Editing a minibinder against a DUF866 domain-containing protein

The target is a DUF866 domain-containing protein from Leishmaniinae: MPVFHAVMSVEESEGVERIVPVKNRAWGLRFECASCNEKSAGMMYVNQTEQHERDGGMHNFVSKCKLCKADITADVLSVPAGTGYYSAVEENPANVIAAFEVRGGRPVELEIDNQWMIVTAGGGLFEDVDLSQEWYDYDERSRATVSVAGVSVDFEKSKKK

The starting binder is: NEDAAAVEFLKKQLERLKRMPPSRKKRFKPFLLRLVRRFLEEASPEVQEEILKLYAEIEEVID

This is the structural model for those sequences.
Amino acid sequence: MPVFHAVMSVEESEGVERIVPVKNRAWGLRFECASCNEKSAGMMYVNQTEQHERDGGMHNFVSKCKLCKADITADVLSVPAGTGYYSAVEENPANVIAAFEVRGGRPVELEIDNQWMIVTAGGGLFEDVDLSQEWYDYDERSRATVSVAGVSVDFEKSKKK
Amino acid sequence: NEDAAAVEFLKKQLERLKRMPPSRKKRFKPFLLRLVRRFLEEASPEVQEEILKLYAEIEEVID
Repeated sequence: MPVFHAVMSVEESEGVERIVPVKNRAWGLRFECASCNEKSAGMMYVNQTEQHERDGGMHNFVSKCKLCKADITADVLSVPAGTGYYSAVEENPANVIAAFEVRGGRPVELEIDNQWMIVTAGGGLFEDVDLSQEWYDYDERSRATVSVAGVSVDFEKSKKK
Repeated sequence: NEDAAAVEFLKKQLERLKRMPPSRKKRFKPFLLRLVRRFLEEASPEVQEEILKLYAEIEEVID
């Protein structure tokens, strides 16, 4: 089963405990075709609440490579236990924020957008935070500034358990 | 008291802003001005003039 983990890195943060994907968010992904290595021109949106038919199966996302017409399918999977977020405070965190089954291709990029929730070190919460640029805010619980900068996501192919 | 703590916090943020590199000032300064306006809305009359003075000082920080 071709499973890929999205792993988040953050260059710099202040006052942040966790960065969590918004529940049921759409995932903007760029795919590389397994047959011809062509990358999609833009983002393709994979949403776990959608069902699309391809060859008698149901998938969250279906498409064809624009060059060679090979099928690409993607499905949102549950993340490993104890993951599903970026941690600024844990020792040696996995930082796996999402998992996908992708057939006929592999994900090479995740669109960094405004579909993030931030849990502050002071117990505060910010919803729908745009992390495509540096973000600054004020946590009223701790009466301190909070920030996140330099968010990136890389994909790792899951090892068998 | 709470008003004195809020004023000291804002003074600290102004000093941070002055020391930031230009690219960071560009993003932090507008945020800080919005934050000061929020503090002003909740401020007691005794400190409003001091907070307004801090607002003006922040505006004058060169980008």

All structures and binding changes here are computed predictions, and none has been checked by measurement.

Step 1. The edit is A5I in binder helix 1, where alanine makes no steady target contact. The variant's affinity probably stays level with the starting design, which remains the incumbent. I5 only grazes target R143, apparently too lightly to matter.

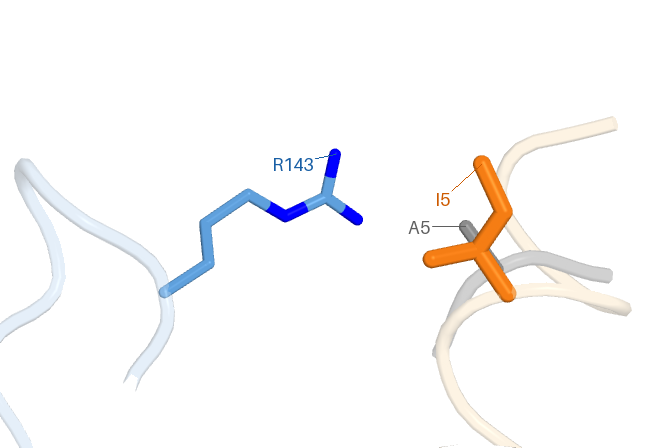
A5I beside target R143, with the old side chain gray, the new one orange and target residues blue. Here and below, any dashes link polar atoms that lie close in one sampled model; the text counts only contacts that most of the models share.

Step 2. L35F and F39W enlarge two helix 2 residues that both rest on target Y138. For this binder, predicted association is strongly disfavored relative to the incumbent. No reliable bound arrangement emerges. Larger rings may crowd the tyrosine, though either edit could be responsible.

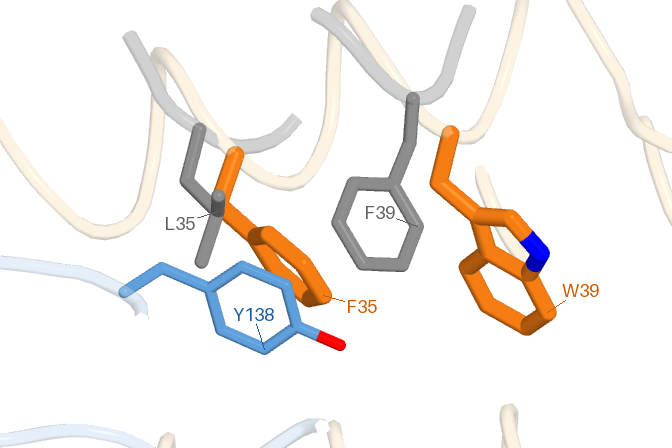
L35F and F39W with target Y138.

Step 3. R38K shortens a helix 2 residue salt-bridged to target E140, while F39V removes a ring lying against target Y138. Affinity is estimated to be lower than the incumbent's. The binder's placement is uncertain. Lysine keeps the charge, so lost aromatic packing is a plausible but unisolated cause.

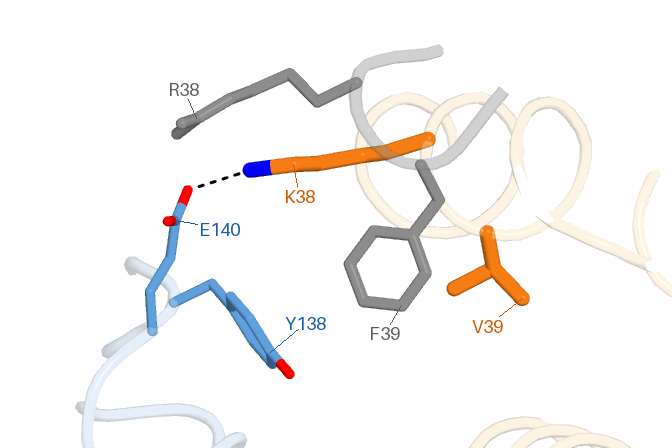
R38K and F39V with target Y138 and E140.

Step 4. S23K replaces a helix 2 serine with no lasting target contact. The variant's affinity probably matches the incumbent's, so the edit is dropped. K23 finds no partner either, and binder F31 loses contact with target Y138 at no evident cost.

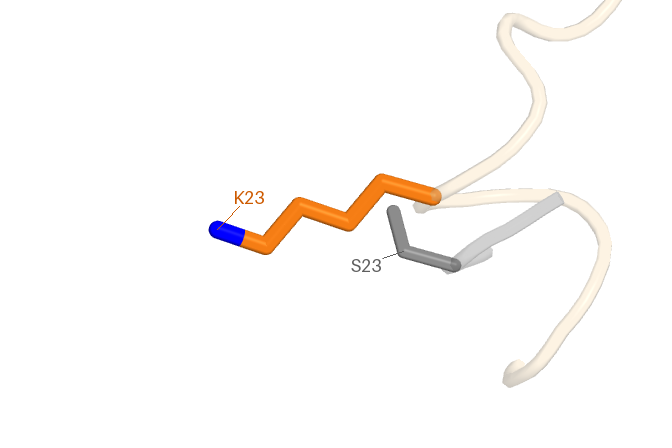
S23K, with no target residue close enough to draw.

Step 5. S23K returns with I51F in helix 3, and neither original residue steadily touches the target. Predicted association is favored over the incumbent, and both edits carry forward. The new side chains also stay off the target, so contacts don't explain the gain. Since S23K alone was neutral, I51F seems to matter, perhaps through the binder's own packing.

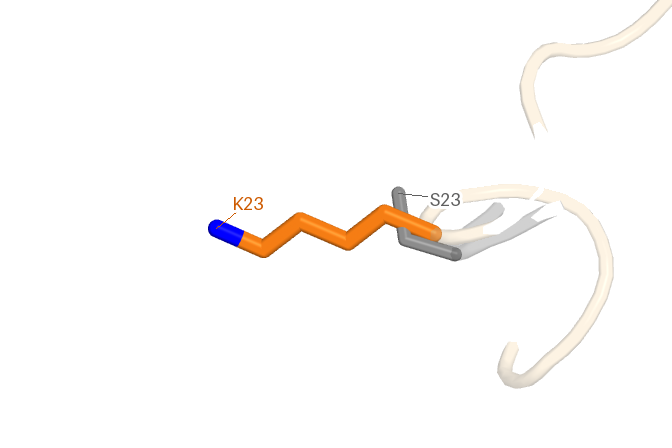
S23K, with no target residue near enough to show.

Step 6. F31Q replaces a helix 2 ring nestled against target Y136, D137, Y138 and T145. Affinity is estimated to be far lower than the incumbent's. The variant has no dependable pose. Polar glutamine presumably cannot replace the broad hydrophobic face that phenylalanine lays across this patch.

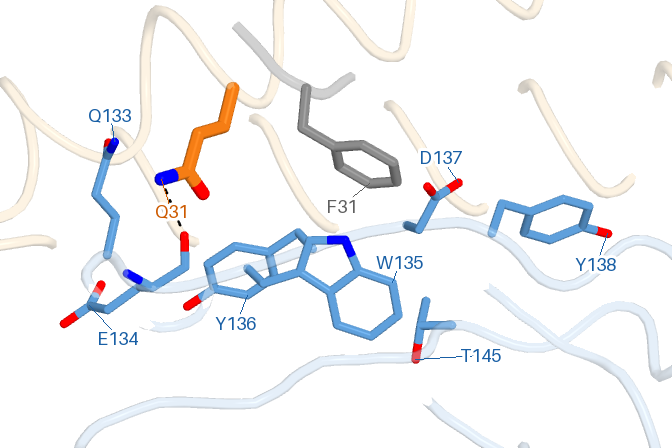
F31Q amid target residues including Y136, D137, Y138 and T145.

Step 7. The edits are Q13E, where the helix 1 glutamine brushes target T145, and R38K, where the arginine now bridges to target D137 and E140. Affinity probably rises above the incumbent's, and both edits stay. E13 hydrogen-bonds to T145, while binder R16 loses its bond there. K38 keeps only the E140 bridge, and binder E2 settles against target R143. A carboxylate is a good acceptor for threonine's hydroxyl, but neither edit can be credited separately.

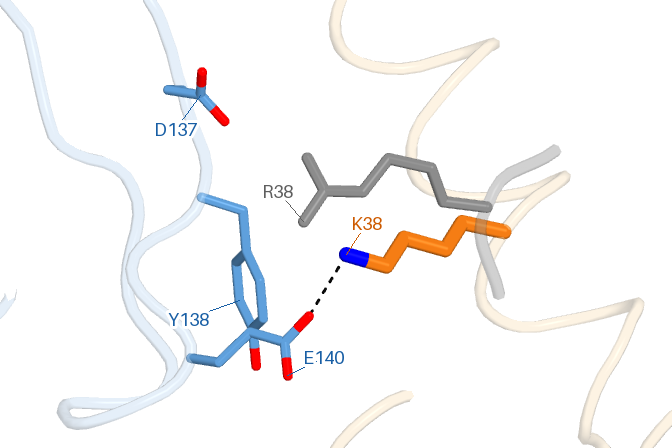
R38K with target D137, Y138 and E140.

Step 8. R24Q and K38I each remove a positive charge from helix 2, where R24 pairs with target E12 and K38 with target E140. Predicted association is disfavored relative to the incumbent. Q24 merely skims target E12, E134 and Y136, I38 has no steady partner, and binder E2 leaves target R143. The lost salt bridges likely account for the decline.

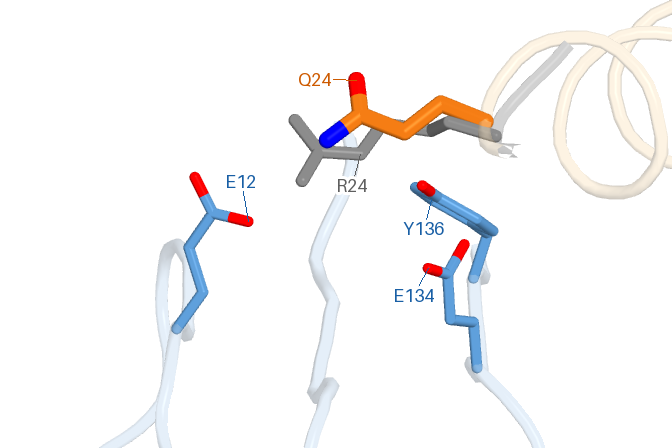
R24Q with target E12, E134 and Y136.

Step 9. F9V shrinks a helix 1 residue packed against target Y138 and A144, and K38N replaces the lysine paired with target E140. Estimated affinity is much lower than the incumbent's. V9 hardly reaches target Y138 and R143, and N38 makes no steady contact. Binder E13 gains packing on target T145, but binder E2 and R27 lose theirs on target R143 and Y136, respectively. Giving up both a ring and a charge probably loosens the interface.

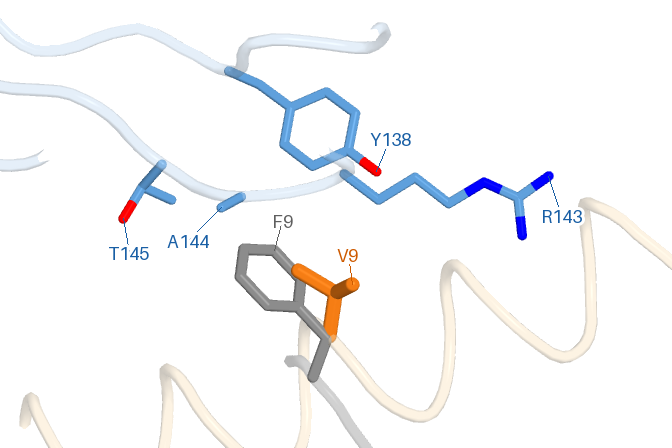
F9V with target Y138, R143, A144 and T145.

Step 10. A6R lengthens a helix 1 alanine that has no steady hold on the target. The variant's affinity probably climbs above the incumbent's, and it takes over. R6 forms a salt bridge with target E140. Arginine seems to supply both the reach and the charge this acidic loop position suits.

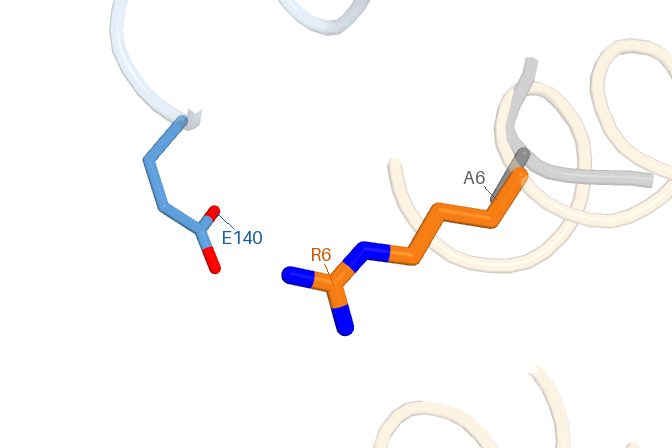
A6R with target E140.

Step 11. R16V replaces the helix 1 arginine paired with target E14, and L35D replaces the leucine on target Y138. Modelled association is heavily disfavored relative to the incumbent. No convincing complex results. Valine cannot make the salt bridge, and aspartate may be repelled by target D137 and E140, so either edit could hurt.

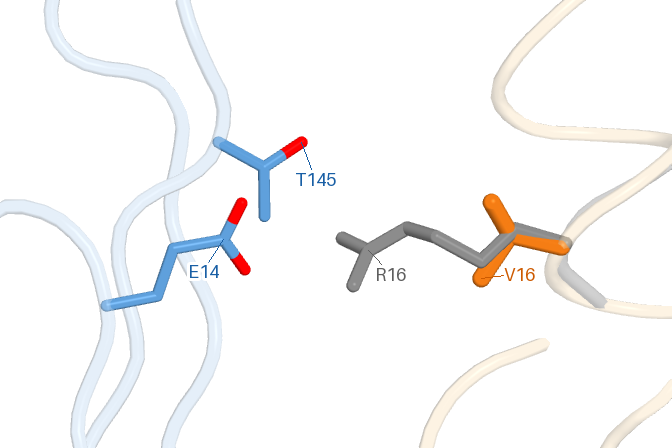
R16V laid onto the earlier design's pose, with target E14 and T145.

Step 12. L35R alone replaces that same leucine against target Y138. Affinity is estimated to fall below the incumbent's. R35 still packs on Y138 and bridges to target D137, while binder A5 and F9 gain contact with target R143 and T145, respectively. However, binder F31 loses Y138 and binder K38 loses target E140, which may outweigh the gains.

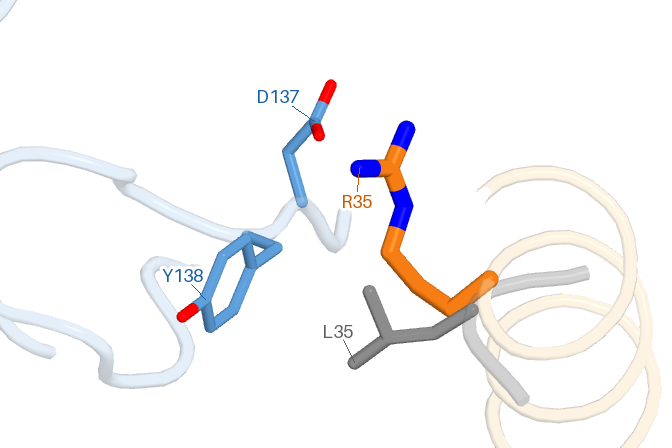
L35R with target D137 and Y138.

Step 13. A5I and L35R come together, replacing an alanine without steady contact and the leucine on target Y138. Affinity probably rises above the incumbent's, and both edits carry forward. I5 packs on target R143, and R35 lies against Y138 while bridging to both target D137 and E140. Binder F9 adds target T145, and binder K38 loses its E140 bridge. A5I was neutral on the starting design and L35R alone was unfavorable, so the two appear to cooperate, perhaps by seating the helices so that R35 reaches both acids.

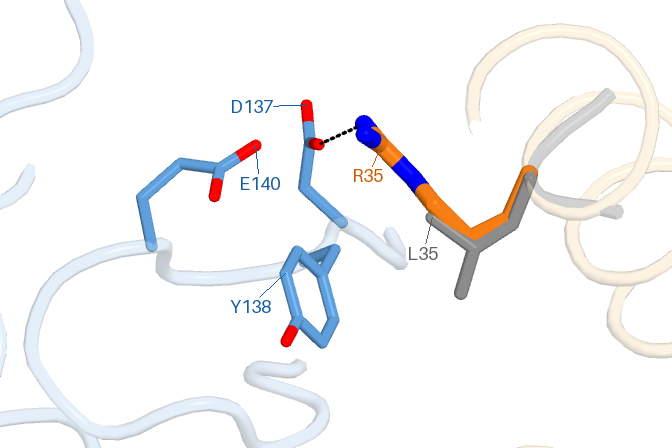
L35R with target D137, Y138 and E140.

Step 14. E2A removes a helix 1 glutamate that pairs with target R143 but sits near the like-charged target E140. Alongside it, R35K replaces the arginine touching target D137, Y138 and E140. Predicted association is disfavored relative to the incumbent. A2 has no steady contact, K35 keeps only D137, and binder F31 loses target T145. Lysine probably cannot span what arginine's broad, flat tip does, though losing E2's bridge may also contribute.

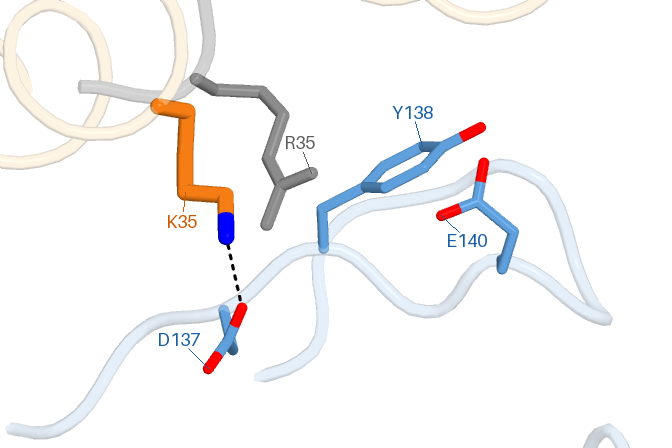
R35K with target D137, Y138 and E140.

Step 15. E13Y and R16K alter helix 1 residues that make a hydrogen bond to target T145 and a salt bridge to target E14, respectively. Affinity is estimated to be far below the incumbent's. The binder cannot be placed with confidence. Tyrosine may be too bulky or lysine too short, and the pair doesn't tell us which.

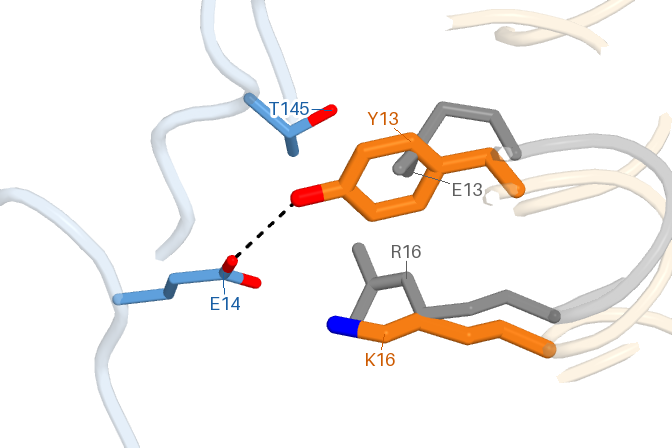
E13Y and R16K with target E14 and T145.

Step 16. I5E puts an acid where isoleucine leans on target R143. The variant's affinity probably sinks below the incumbent's, even though E5 forms a salt bridge with R143. In this design, nonpolar packing there seems worth more than an exposed charge pair, perhaps because binder E2 already pairs with that arginine.

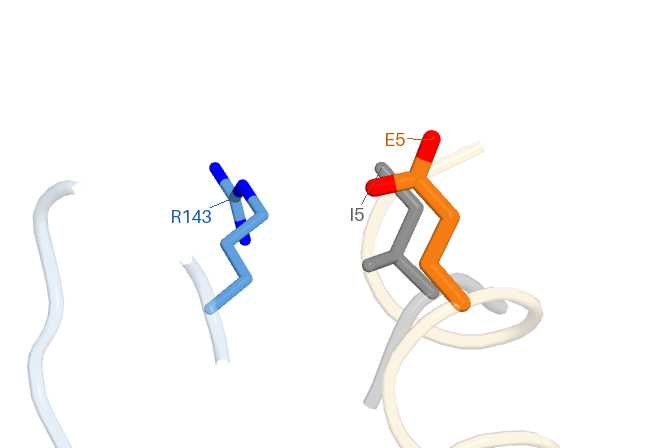
I5E with target R143.

Step 17. F9M replaces the ring against target Y138, A144 and T145, and R35E reverses the charge facing target D137, Y138 and E140. Computed association is strongly disfavored relative to the incumbent. No trustworthy pose remains. Repulsion between E35 and the target's acids is a likely cause, and flexible methionine may also fill the ring's place poorly.

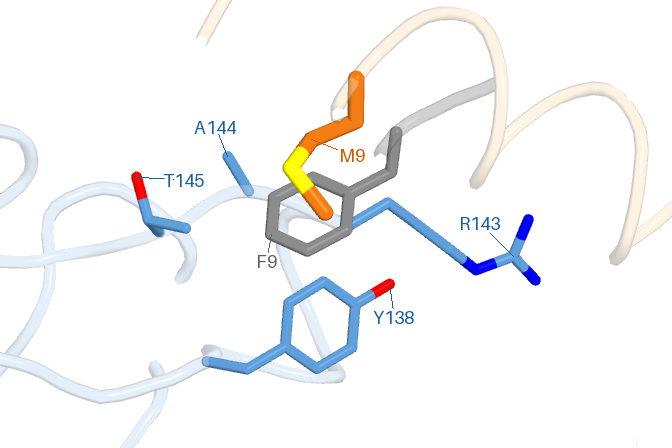
F9M with target Y138, R143, A144 and T145.

The best design overall comes from step 13 and carries A5I, A6R, Q13E, S23K, L35R, R38K and I51F. It is predicted to bind far better than the start, with a confidently modelled interface.

Its sequence is: NEDAIRVEFLKKELERLKRMPPKRKKRFKPFLLRRVRKFLEEASPEVQEEFLKLYAEIEEVID

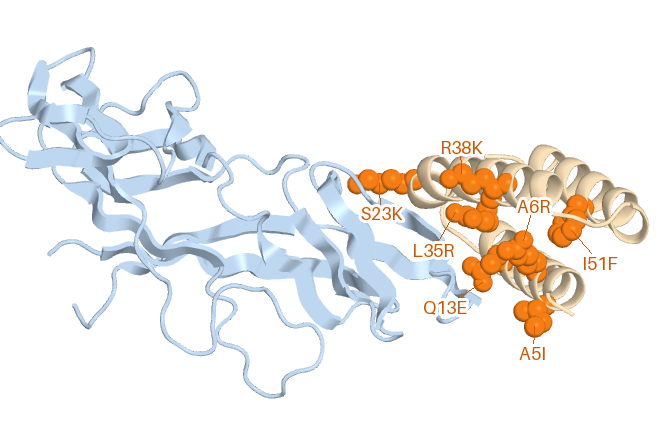
The final complex, with the target pale blue, the binder pale orange and side chains that differ from the start as orange spheres.

The predictions favor an aromatic center surrounded by complementary charges. Binder F9, F28, F31 and F39 cover the target's strand surface around Y136, Y138, A144 and T145, with the clearest single-edit evidence for F31. Around them, the target's acids suit arginine: binder R6 meets E140, R16 meets E14 and R24 meets E12, while binder R27 hydrogen-bonds to target Q133. Binder R35 spans target D137 and E140, but is favored only with I5 packing on target R143. Acids fit at binder 13, facing target T145, and at binder 2, facing target R143.

The predictions argue against a polar residue at binder 31 and an acid at binder 5. Paired edits suggest, less firmly, avoiding acids at binder 35, extra bulk at 13 or at 35 and 39 together, replacement of the rings at 9 and 39, and loss of the arginines at 16 and 24. A new salt bridge does not guarantee better predicted binding, so weigh it against the contacts it displaces.